A lysine projects from a helix of glutamate racemase from Bacillota, offering a positive charge right beside an exposed strand and a small hydrophobic patch. That corner of the enzyme is the site for this nanobody. Every structure and outcome here comes from computation, and nothing has been measured.

Target: MIGIIAGTPVDTAFGVDLVKRVTDNYISAAISQNPEEQTVFQVLPEVDKKAHLTAVLKDFKAKGVTQVLVYCNSLSSSVDFDELSDALSLEILTPLHFYRDLAMSYQTMGLLAANAQGSAGIERVITWKNPHSRVHAVSSLDWVEAIENKAPAEQIVASMGLKDTIQLFEALGVEAVVFGCTHFPYFLEAYQKETSLPCLSADDYFLDSLKTKI

Starting nanobody: QVQLVESGGGSVQAGGSLRLSCAASGYTVSDYNFGWFRQAPGKEREGVAALDTGGGYPYYADSVKGRFTVSLDNAKNTVYLQMNSLKPEDTALYYCAAVPPEYEGGLSPEAYDYWGQGTQVTVSA

Computed backbone of the complex, before any changes:
Amino acid sequence: MIGIIAGTPVDTAFGVDLVKRVTDNYISAAISQNPEEQTVFQVLPEVDKKAHLTAVLKDFKAKGVTQVLVYCNSLSSSVDFDELSDALSLEILTPLHFYRDLAMSYQTMGLLAANAQGSAGIERVITWKNPHSRVHAVSSLDWVEAIENKAPAEQIVASMGLKDTIQLFEALGVEAVVFGCTHFPYFLEAYQKETSLPCLSADDYFLDSLKTKI
Amino acid sequence: QVQLVESGGGSVQAGGSLRLSCAASGYTVSDYNFGWFRQAPGKEREGVAALDTGGGYPYYADSVKGRFTVSLDNAKNTVYLQMNSLKPEDTALYYCAAVPPEYEGGLSPEAYDYWGQGTQVTVSA
């Protein structure tokens, strides 16, 4: 059984949709009920965040979960999930594992993120792995809100500054555009149409990792 | 202290319809996510349909998709499974199951915490 943890019900639904491409044998948990509660969770003392996540992970293990997907970038940086993976003897897969691998493939990256907190966490992981890398980040919660309101993907790309990010990244010599939010695959195809740069999300990385273990 | 009681089972000829009911007591149906499961003799329990009562989507096993519909009545505190175009292979003991609203288990029996006793559905050729 695959366990899915995300920040809100919307994030969790995206994670479930991804996992359902591999198996119908899953359980999911949303840590918060909306983005505001997720923000409150992120600013809790680390000991309190870790205790809550440990309780969820123990319940997953008791239900027969052997693999966990953390389908939220900001949640992935809130505690050390590699430490929890070892402590609980659970395989825990996060977007940060994807970003560590990217640091080995690209020197100069463009990054789209939901907020500065998420962007900083992703950049930290990349530069820790490769100190000579360059990350040029742009973030907007408005992109997340538009996705949650189900605005058409083409409209989000056309009207919310995303085409301007392509021009910026090309001018800065970016080699690939990294989608640093689990919401953003929603508009990836529309964004990819506007540039010859590779557009990358953690989704394919997750699918490959989950298929190998099933 | 959640209790789930299934009803509406029985015998029907192939092509017929039945509606199963799952009455919840101890809590409101909006406080839980629900699944319908079935077990034929000598087979493992399998997921049939699931409903996220908090705003999610109904799920169906491929074998019942288009024939079965899961629904909820908040006023009666009851979850339903409408079963149409029944086939002999639908013969099984049918269970209702529940899990707290922060969890969603889809068609995975192991994800659910509370179980009813089951209601028998028999479909004759």
């Amino acid at each position: 059984m695959i366990g899915i943890i995300a920040g809100t019900p919307v994030d969790t639904a995206f994670g479930v949709d991804l996992v359902k491409r591999v198996t119908d044998n899953y359980i999911s948990a949303a840590i918060s009920q909306n983005p505001e509660e997720q923000t409150v969770f992120q600013v809790l003392p680390e000991v309190d965040k870790k205790a809550h996540l440990t309780a969820v992970l123990k319940d997953f293990k008791a239900k027969g979960v052997t693999q966990v997907l953390v389908y939220c970038n900001s949640l992935s940086s809130s505690v050390d999930f590699d430490e929890l993976s070892d402590a609980l003897s659970l395989e825990i897969l996060t977007p940060l594992h994807f970003y560590r691998d990217l640091a080995m493939s690209y020197q100069t990256m463009g990054l789209l993120a939901a907020n500065a907190q998420g962007s900083a966490g992703i950049e930290r992981v990349i530069t820790w792995k490769n100190p000579h890398s360059r990350v040029h980040a742009v973030s907007s919660l408005d992109w997340v809100e538009a996705i949650e309101n189900k605005a058409p993907a083409e409209q989000i790309v056309a009207s919310m500054g995303l085409k301007d990010t392509i021009q910026l990244f090309e001018a800065l010599g970016v080699e690939a555009v990294v989608f640093g939010c689990t919401h953003f695959p929603y508009f990836l195809e529309a964004y990819q149409k506007e540039t010859s740069l590779p557009c990358l999300s953690a989704d394919d990385y997750f699918l490959d990792s989950l298929k190998t273990k099933i | 202290q959640v209790q789930l009681v299934e009803s509406g089972g029985g015998s029907v000829q192939a092509g017929g319809s039945l509606r199963l009911s799952c009455a919840a007591s101890g809590y409101t149906v909006s406080d839980y996510n629900f699944g319908w499961f079935r077990q034929a003799p000598g087979k493992e329990r399998e997921g049939v349909a699931a409903l996220d009562t908090g705003g999610g989507y109904p799920y169906y096993a491929d074998s019942v998709k288009g024939r079965f519909t899961v629904s909820l009545d908040n006023a009666k505190n009851t979850v339903y499974l409408q079963m149409n175009s029944l086939k002999p292979e639908d013969t099984a003991l049918y269970y209702c199951a529940a899990v707290p609203p922060e969890y969603e288990g889809g068609l995975s029996p192991e994800a659910y915490d509370y179980w009813g006793q089951g209601t028998q559905v028999t479909v004759s050729a």

Numbering runs sequentially along each chain and follows no antibody scheme. The starting binder works mainly through CDR3. Its E102 and E104 pair backbone to backbone with target A30 and S28, Y103 lies on the hydrophobic patch, and D113 makes a salt bridge with that lysine, K63. Each mutant is built on the best design so far, the incumbent.

## E102M and S108T

Introduced into the starting design, E102M and S108T produce a predicted gain in binding. Methionine keeps the backbone bond to target A30 while removing a charge. Threonine keeps serine's hydrogen bonds to the backbone of target D24 and Y26, but trades a bond to N25 for packing. Binder E104 adds a bond to target S28, and binder Y59 eases off target K20. This mutant cannot apportion the credit, and both substitutions go forward.

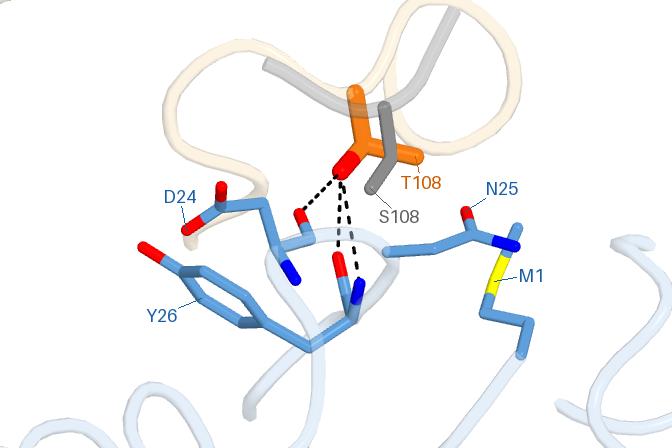
S108T beside target M1, D24, N25 and Y26, with the old side chain gray, the new one orange and target residues blue. Here and below, any dashes link polar atoms that lie close in one sampled model; the text counts only contacts that most of the models share.

## Y103P and T108R

Y103P with T108R is a probable impairment, and a large one. In the incumbent, Y103 rests on target I27, A29 and F60 and hydrogen-bonds to D59. Proline cannot reproduce that, and arginine is a poor geometric match for threonine's short hydroxyl. The mutant has no reliable placement on the target, so either could be responsible.

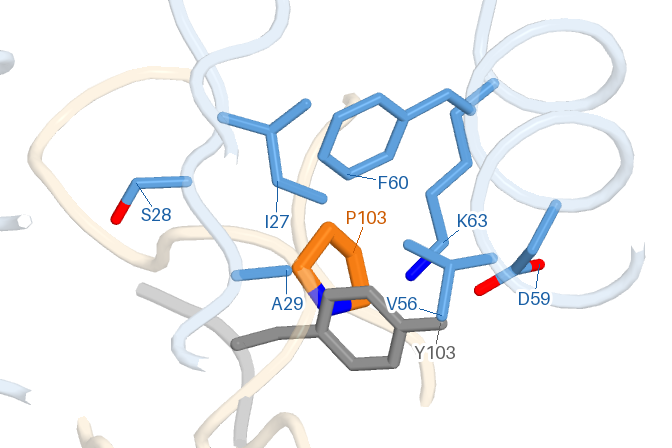
Y103P, overlaid on the incumbent's pose, near target I27, A29, D59 and F60.

## Y103N and A111K

Against the incumbent, Y103N with A111K likely loses heavily on binding. No trustworthy complex emerges, leaving only the old contacts to reason from. Asparagine is too short to replace the tyrosine ring. Binder A111 sits against target I27 with its backbone bonded to K63, so a lysine there may add both crowding and charge repulsion.

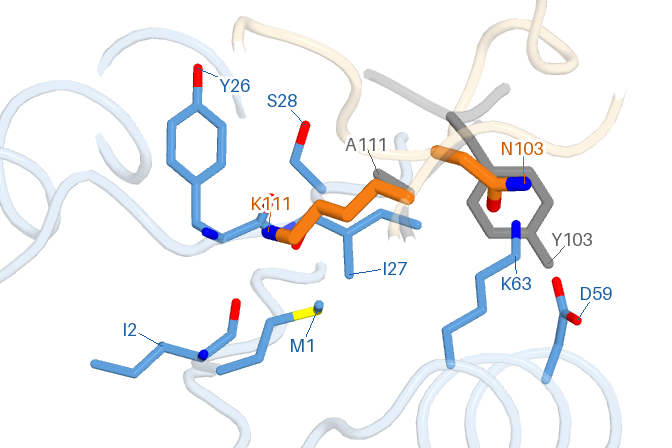
Y103N and A111K, overlaid on the incumbent's pose, near target I27, D59 and K63.

## Y103D and G105I

The predicted effect of Y103D with G105I is strongly unfavorable for binding. Aspartate would put a carboxylate by the hydrophobic patch and the target's own acidic D59. Binder G105 only grazes target Y26 and I27, and isoleucine may restrict the loop there. Both are inferences, since the binding mode is unresolved.

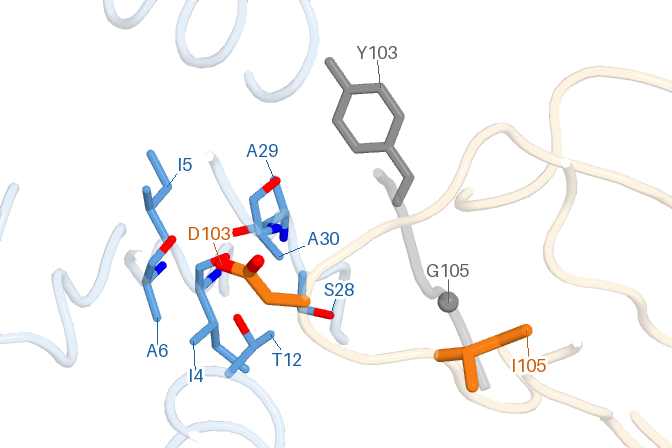
Y103D and G105I, overlaid on the incumbent's pose, near target T12, S28, A29 and A30.

## E104I and G106M

The E104I, G106M mutant is classed as affinity-reducing in the model. Binder I104 keeps both backbone bonds to target S28 and adds packing on P9, T12 and A30, while binder M106 reaches target I27. However, binder T108 loses its bond to the backbone of target D24. The added bulk may shift the loop enough to outweigh the new packing.

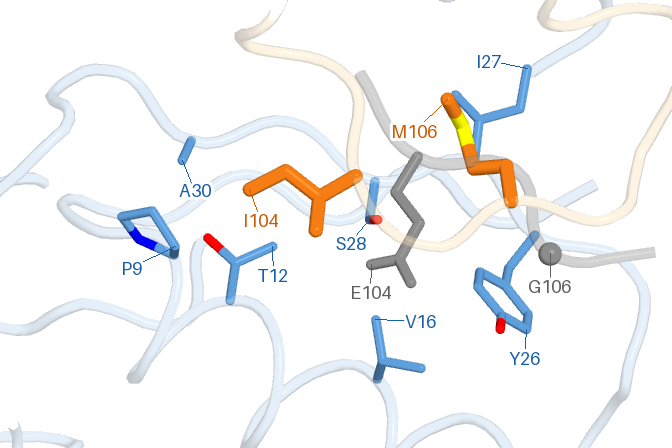
E104I and G106M among target P9, T12, I27, S28 and A30.

## M102E

Put into the incumbent, the reversion M102E produces a predicted loss in binding. The backbone bond to target A30 survives, so the contacts do not explain the difference. Still, with T108 held fixed, this shows that methionine contributes in its own right. Perhaps a charge is costly so near target A29 and V56.

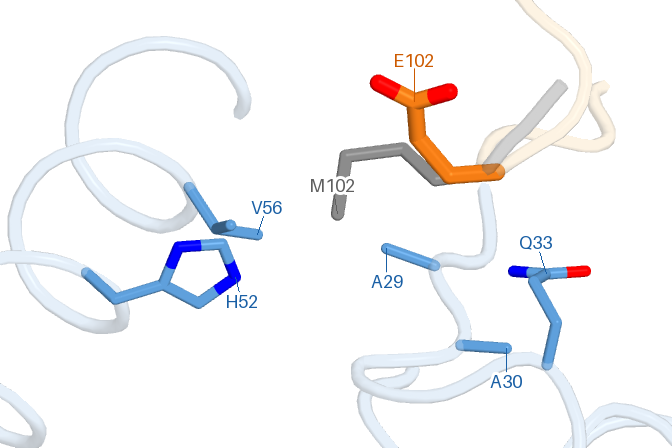
M102E beside target A29, A30, Q33, H52 and V56.

## P101V and G106L

P101V with G106L probably impairs binding. Valine just brushes target Q33, where proline had no lasting contact, and leucine engages target Y26 no more than glycine did. Meanwhile binder T108 again loses its bond to target D24, so the pair gives up a hydrogen bond for very little new contact.

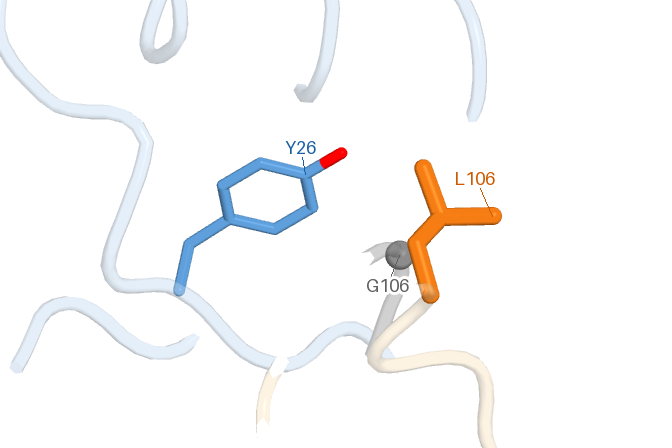
G106L next to target Y26.

## M102W and T108E

M102W with T108E likely loses to the incumbent by a wide margin. The model cannot dock it with any certainty. Tryptophan may be too bulky to let the backbone pair with target A30, and glutamate lacks the hydroxyl that binder T108 offers to the backbone of target D24 and Y26. Their effects cannot be separated here.

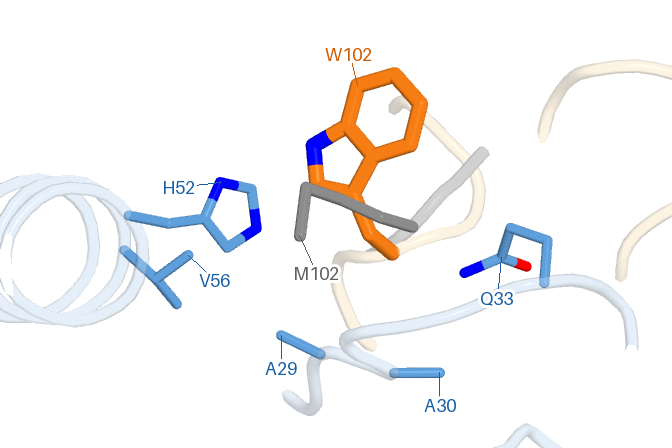
M102W, overlaid on the incumbent's pose, near target A30, H52 and V56.

## G105P

G105P alone is computed to be highly unfavorable for binding. Glycine merely skims target Y26 and I27, and proline makes no stable contact, yet the damage spreads along CDR3. Binder Y103 leaves target I27, binder E104 drops one bond to target S28, and binder T108 releases target D24. Glycine presumably permits a backbone shape that proline's ring forbids.

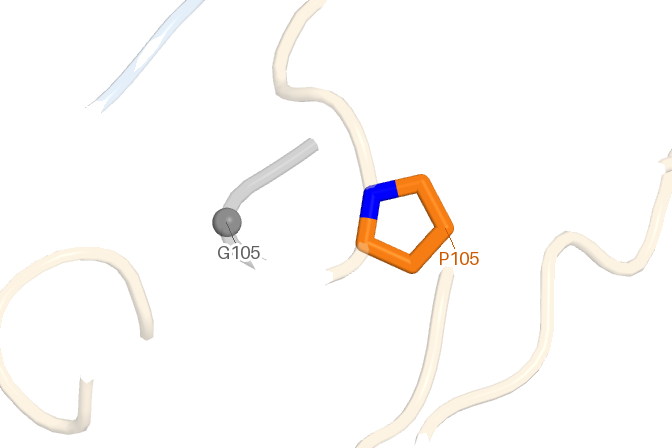
G105P, with the old binder overlaid on the new pose and no target residue close enough to draw.

## E104D and A111V

E104D with A111V is predicted to reduce affinity. Aspartate retains the main-chain pairing with target S28 but loses the second bond to it. Valine preserves alanine's contacts with target I27 and K63. Between the two sites, binder T108 loses its bonds to both target D24 and Y26, suggesting that even conservative substitutions can unseat the intervening loop.

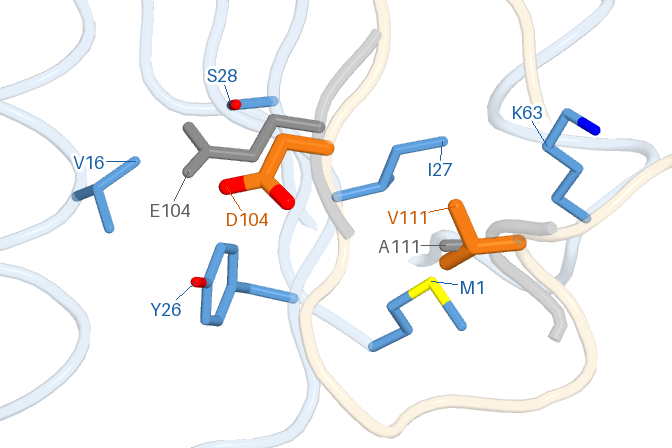
E104D and A111V near target Y26, I27, S28 and K63.

## Y59N and G106L

Introduced together, Y59N and G106L produce a large loss in modelled binding. Binder Y59, in CDR2, lightly touches target V16, K20 and Y26, and asparagine gives that up. Leucine now packs against target Y26 and I27, but the same three CDR3 contacts disappear as with G105P. It may be taking up room on I27 at the expense of binder Y103.

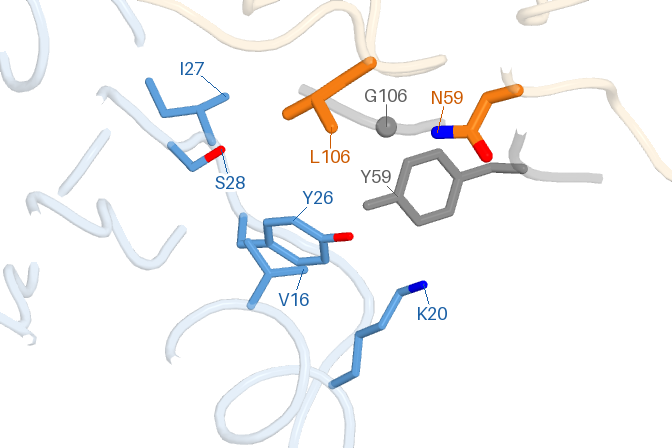
G106L and Y59N near target V16, K20, Y26, I27 and S28.

## Y59G and G106L

Y59G with G106L probably impairs binding severely. Glycine holds no contact with the target, and this time leucine only grazes target Y26. Binder Y103 still loses target I27, and binder T108 loses target D24. Direct competition for I27 therefore cannot be the whole story, and a disturbed loop fits both mutants better.

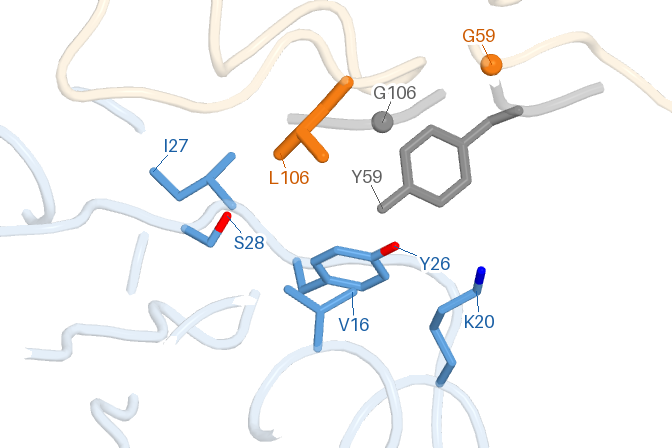
G106L and Y59G near target V16, K20, Y26, I27 and S28.

## M102V and T108S

Against the incumbent, M102V with T108S likely loses badly on binding. There is no dependable complex to inspect. Serine bonded to target D24, N25 and Y26 in the starting design, so suspicion falls on valine, which branches right beside the backbone that pairs with target A30. This pair alone cannot establish that.

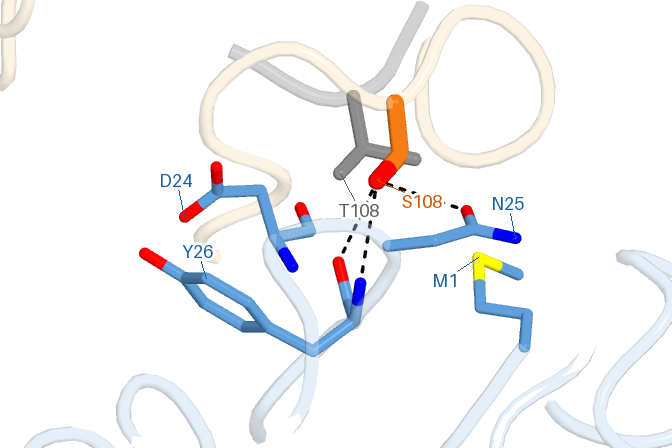
T108S beside target M1, D24, N25 and Y26.

## D113T

The expected effect of D113T is unfavorable for binding. Aspartate forms a salt bridge with target K63, whereas neutral threonine scarcely reaches the lysine. With no other contact lost, the missing charge pair is the natural explanation.

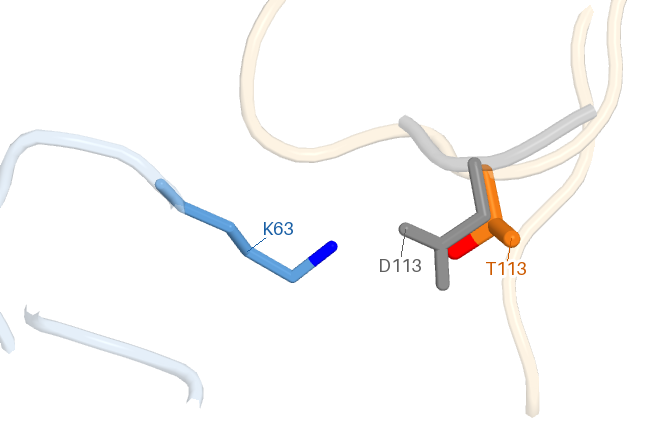
D113T opposite target K63.

## P58T

The P58T mutant is classed as affinity-enhancing in the model. Neither residue at this CDR2 position holds a contact with the target, but the neighboring binder Y57 now settles against target A13. Removing proline's constraint may let the tyrosine approach that helix. This becomes the incumbent, carrying E102M, S108T and P58T.

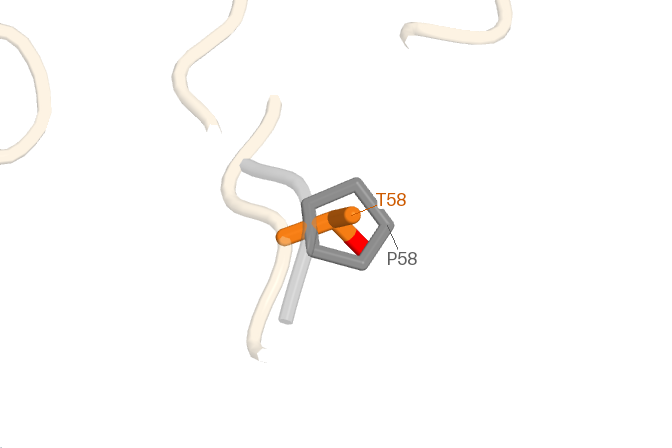
P58T, with no target residue close enough to draw.

## Y59W and Y103D

In the new incumbent, Y59W and Y103D produce a large predicted loss in binding. No convincing pose remains. Binder Y59 had only glancing contact with target K20 and Y26, whereas Y103 covered the hydrophobic patch. Every mutant lacking Y103 fares this way, which implicates its loss, although it is never replaced alone.

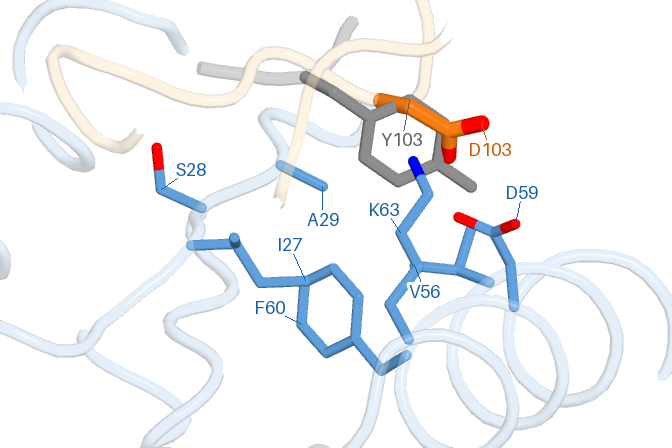
Y103D near target I27, A29, D59 and F60.

## M102V

M102V by itself is a probable impairment of large size. In this incumbent, methionine reaches target V56. Valine keeps the backbone bond to A30 but loses that packing. Binder Y103 gains packing on target D59, yet binder E104 loses its hydrogen bond and packing with target Y26, and binder T108 loses target D24. The position seems to need a long, flexible, uncharged side chain, and valine could account for the earlier M102V, T108S result.

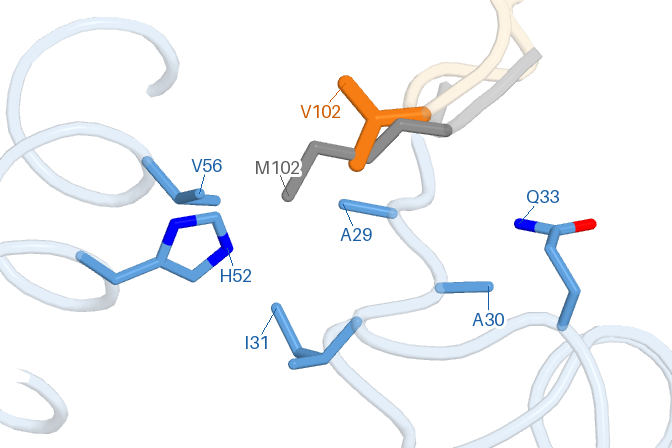
M102V beside target A29, A30, H52 and V56.

## V99I and P101V

Against the incumbent, V99I with P101V likely wins on binding. Isoleucine keeps a light touch on target K63 and adds one on I27, while valine brushes target Q33 just as proline does. Such small changes hardly explain the gain, and better support for the loop is only a guess. P101V also appeared in a losing pair with G106L, so its own contribution is unknown. Both substitutions are kept.

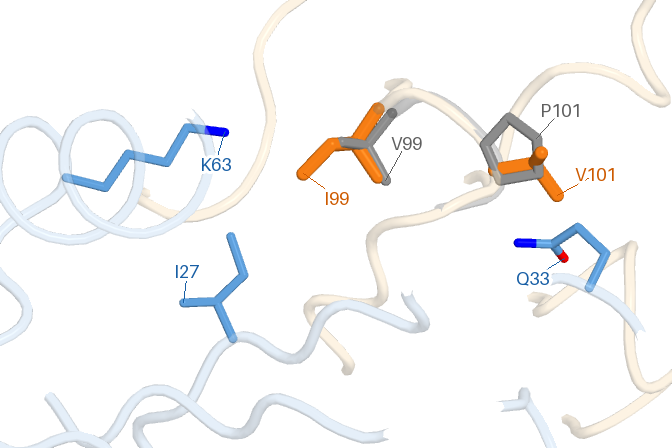
V99I and P101V near target I27, Q33 and K63.

## The resulting design

The best design carries P58T, V99I, P101V, E102M and S108T. It has a confidently modelled interface and is predicted to bind far better than the start.

Final nanobody: QVQLVESGGGSVQAGGSLRLSCAASGYTVSDYNFGWFRQAPGKEREGVAALDTGGGYTYYADSVKGRFTVSLDNAKNTVYLQMNSLKPEDTALYYCAAIPVMYEGGLTPEAYDYWGQGTQVTVSA

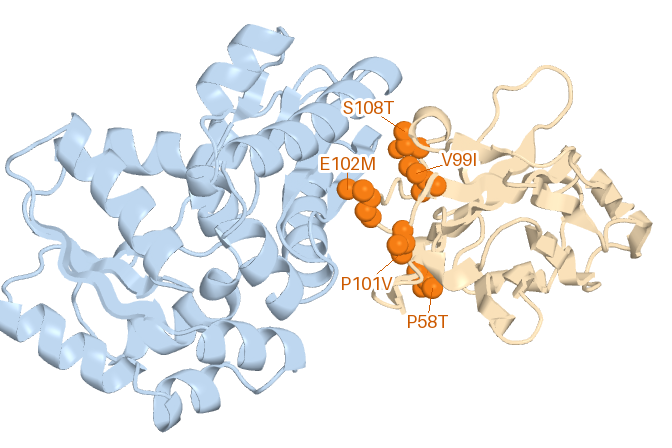
The final complex, with the target pale blue, the binder pale orange and side chains that differ from the start as orange spheres.

## What this target wants

The predictions favor a CDR3 laid along the target's strand, with the backbone of binder positions 102 and 104 paired to target A30 and S28. Methionine is preferred at 102, and glutamate at 104, where it also engages target Y26. Binder 103 is best left a tyrosine, its ring on target I27, A29 and F60 and its hydroxyl available to D59. Further along the binder, the favored choices are a small hydroxyl residue at 108 for the backbone of target D24 and Y26, alanine at 111 against target I27, and an acid at 113 for target K63. In CDR2, threonine at 58 appears to help binder Y57 reach target A13.

The predictions argue against glutamate or valine at binder 102, proline at 105 and removing the charge at 113. On the weaker evidence of paired substitutions, they also discourage replacing binder Y59 or Y103, charging 108, or enlarging G106. Extra hydrophobic contact is not favored when it comes at the cost of the loop's hydrogen bonds to the target backbone.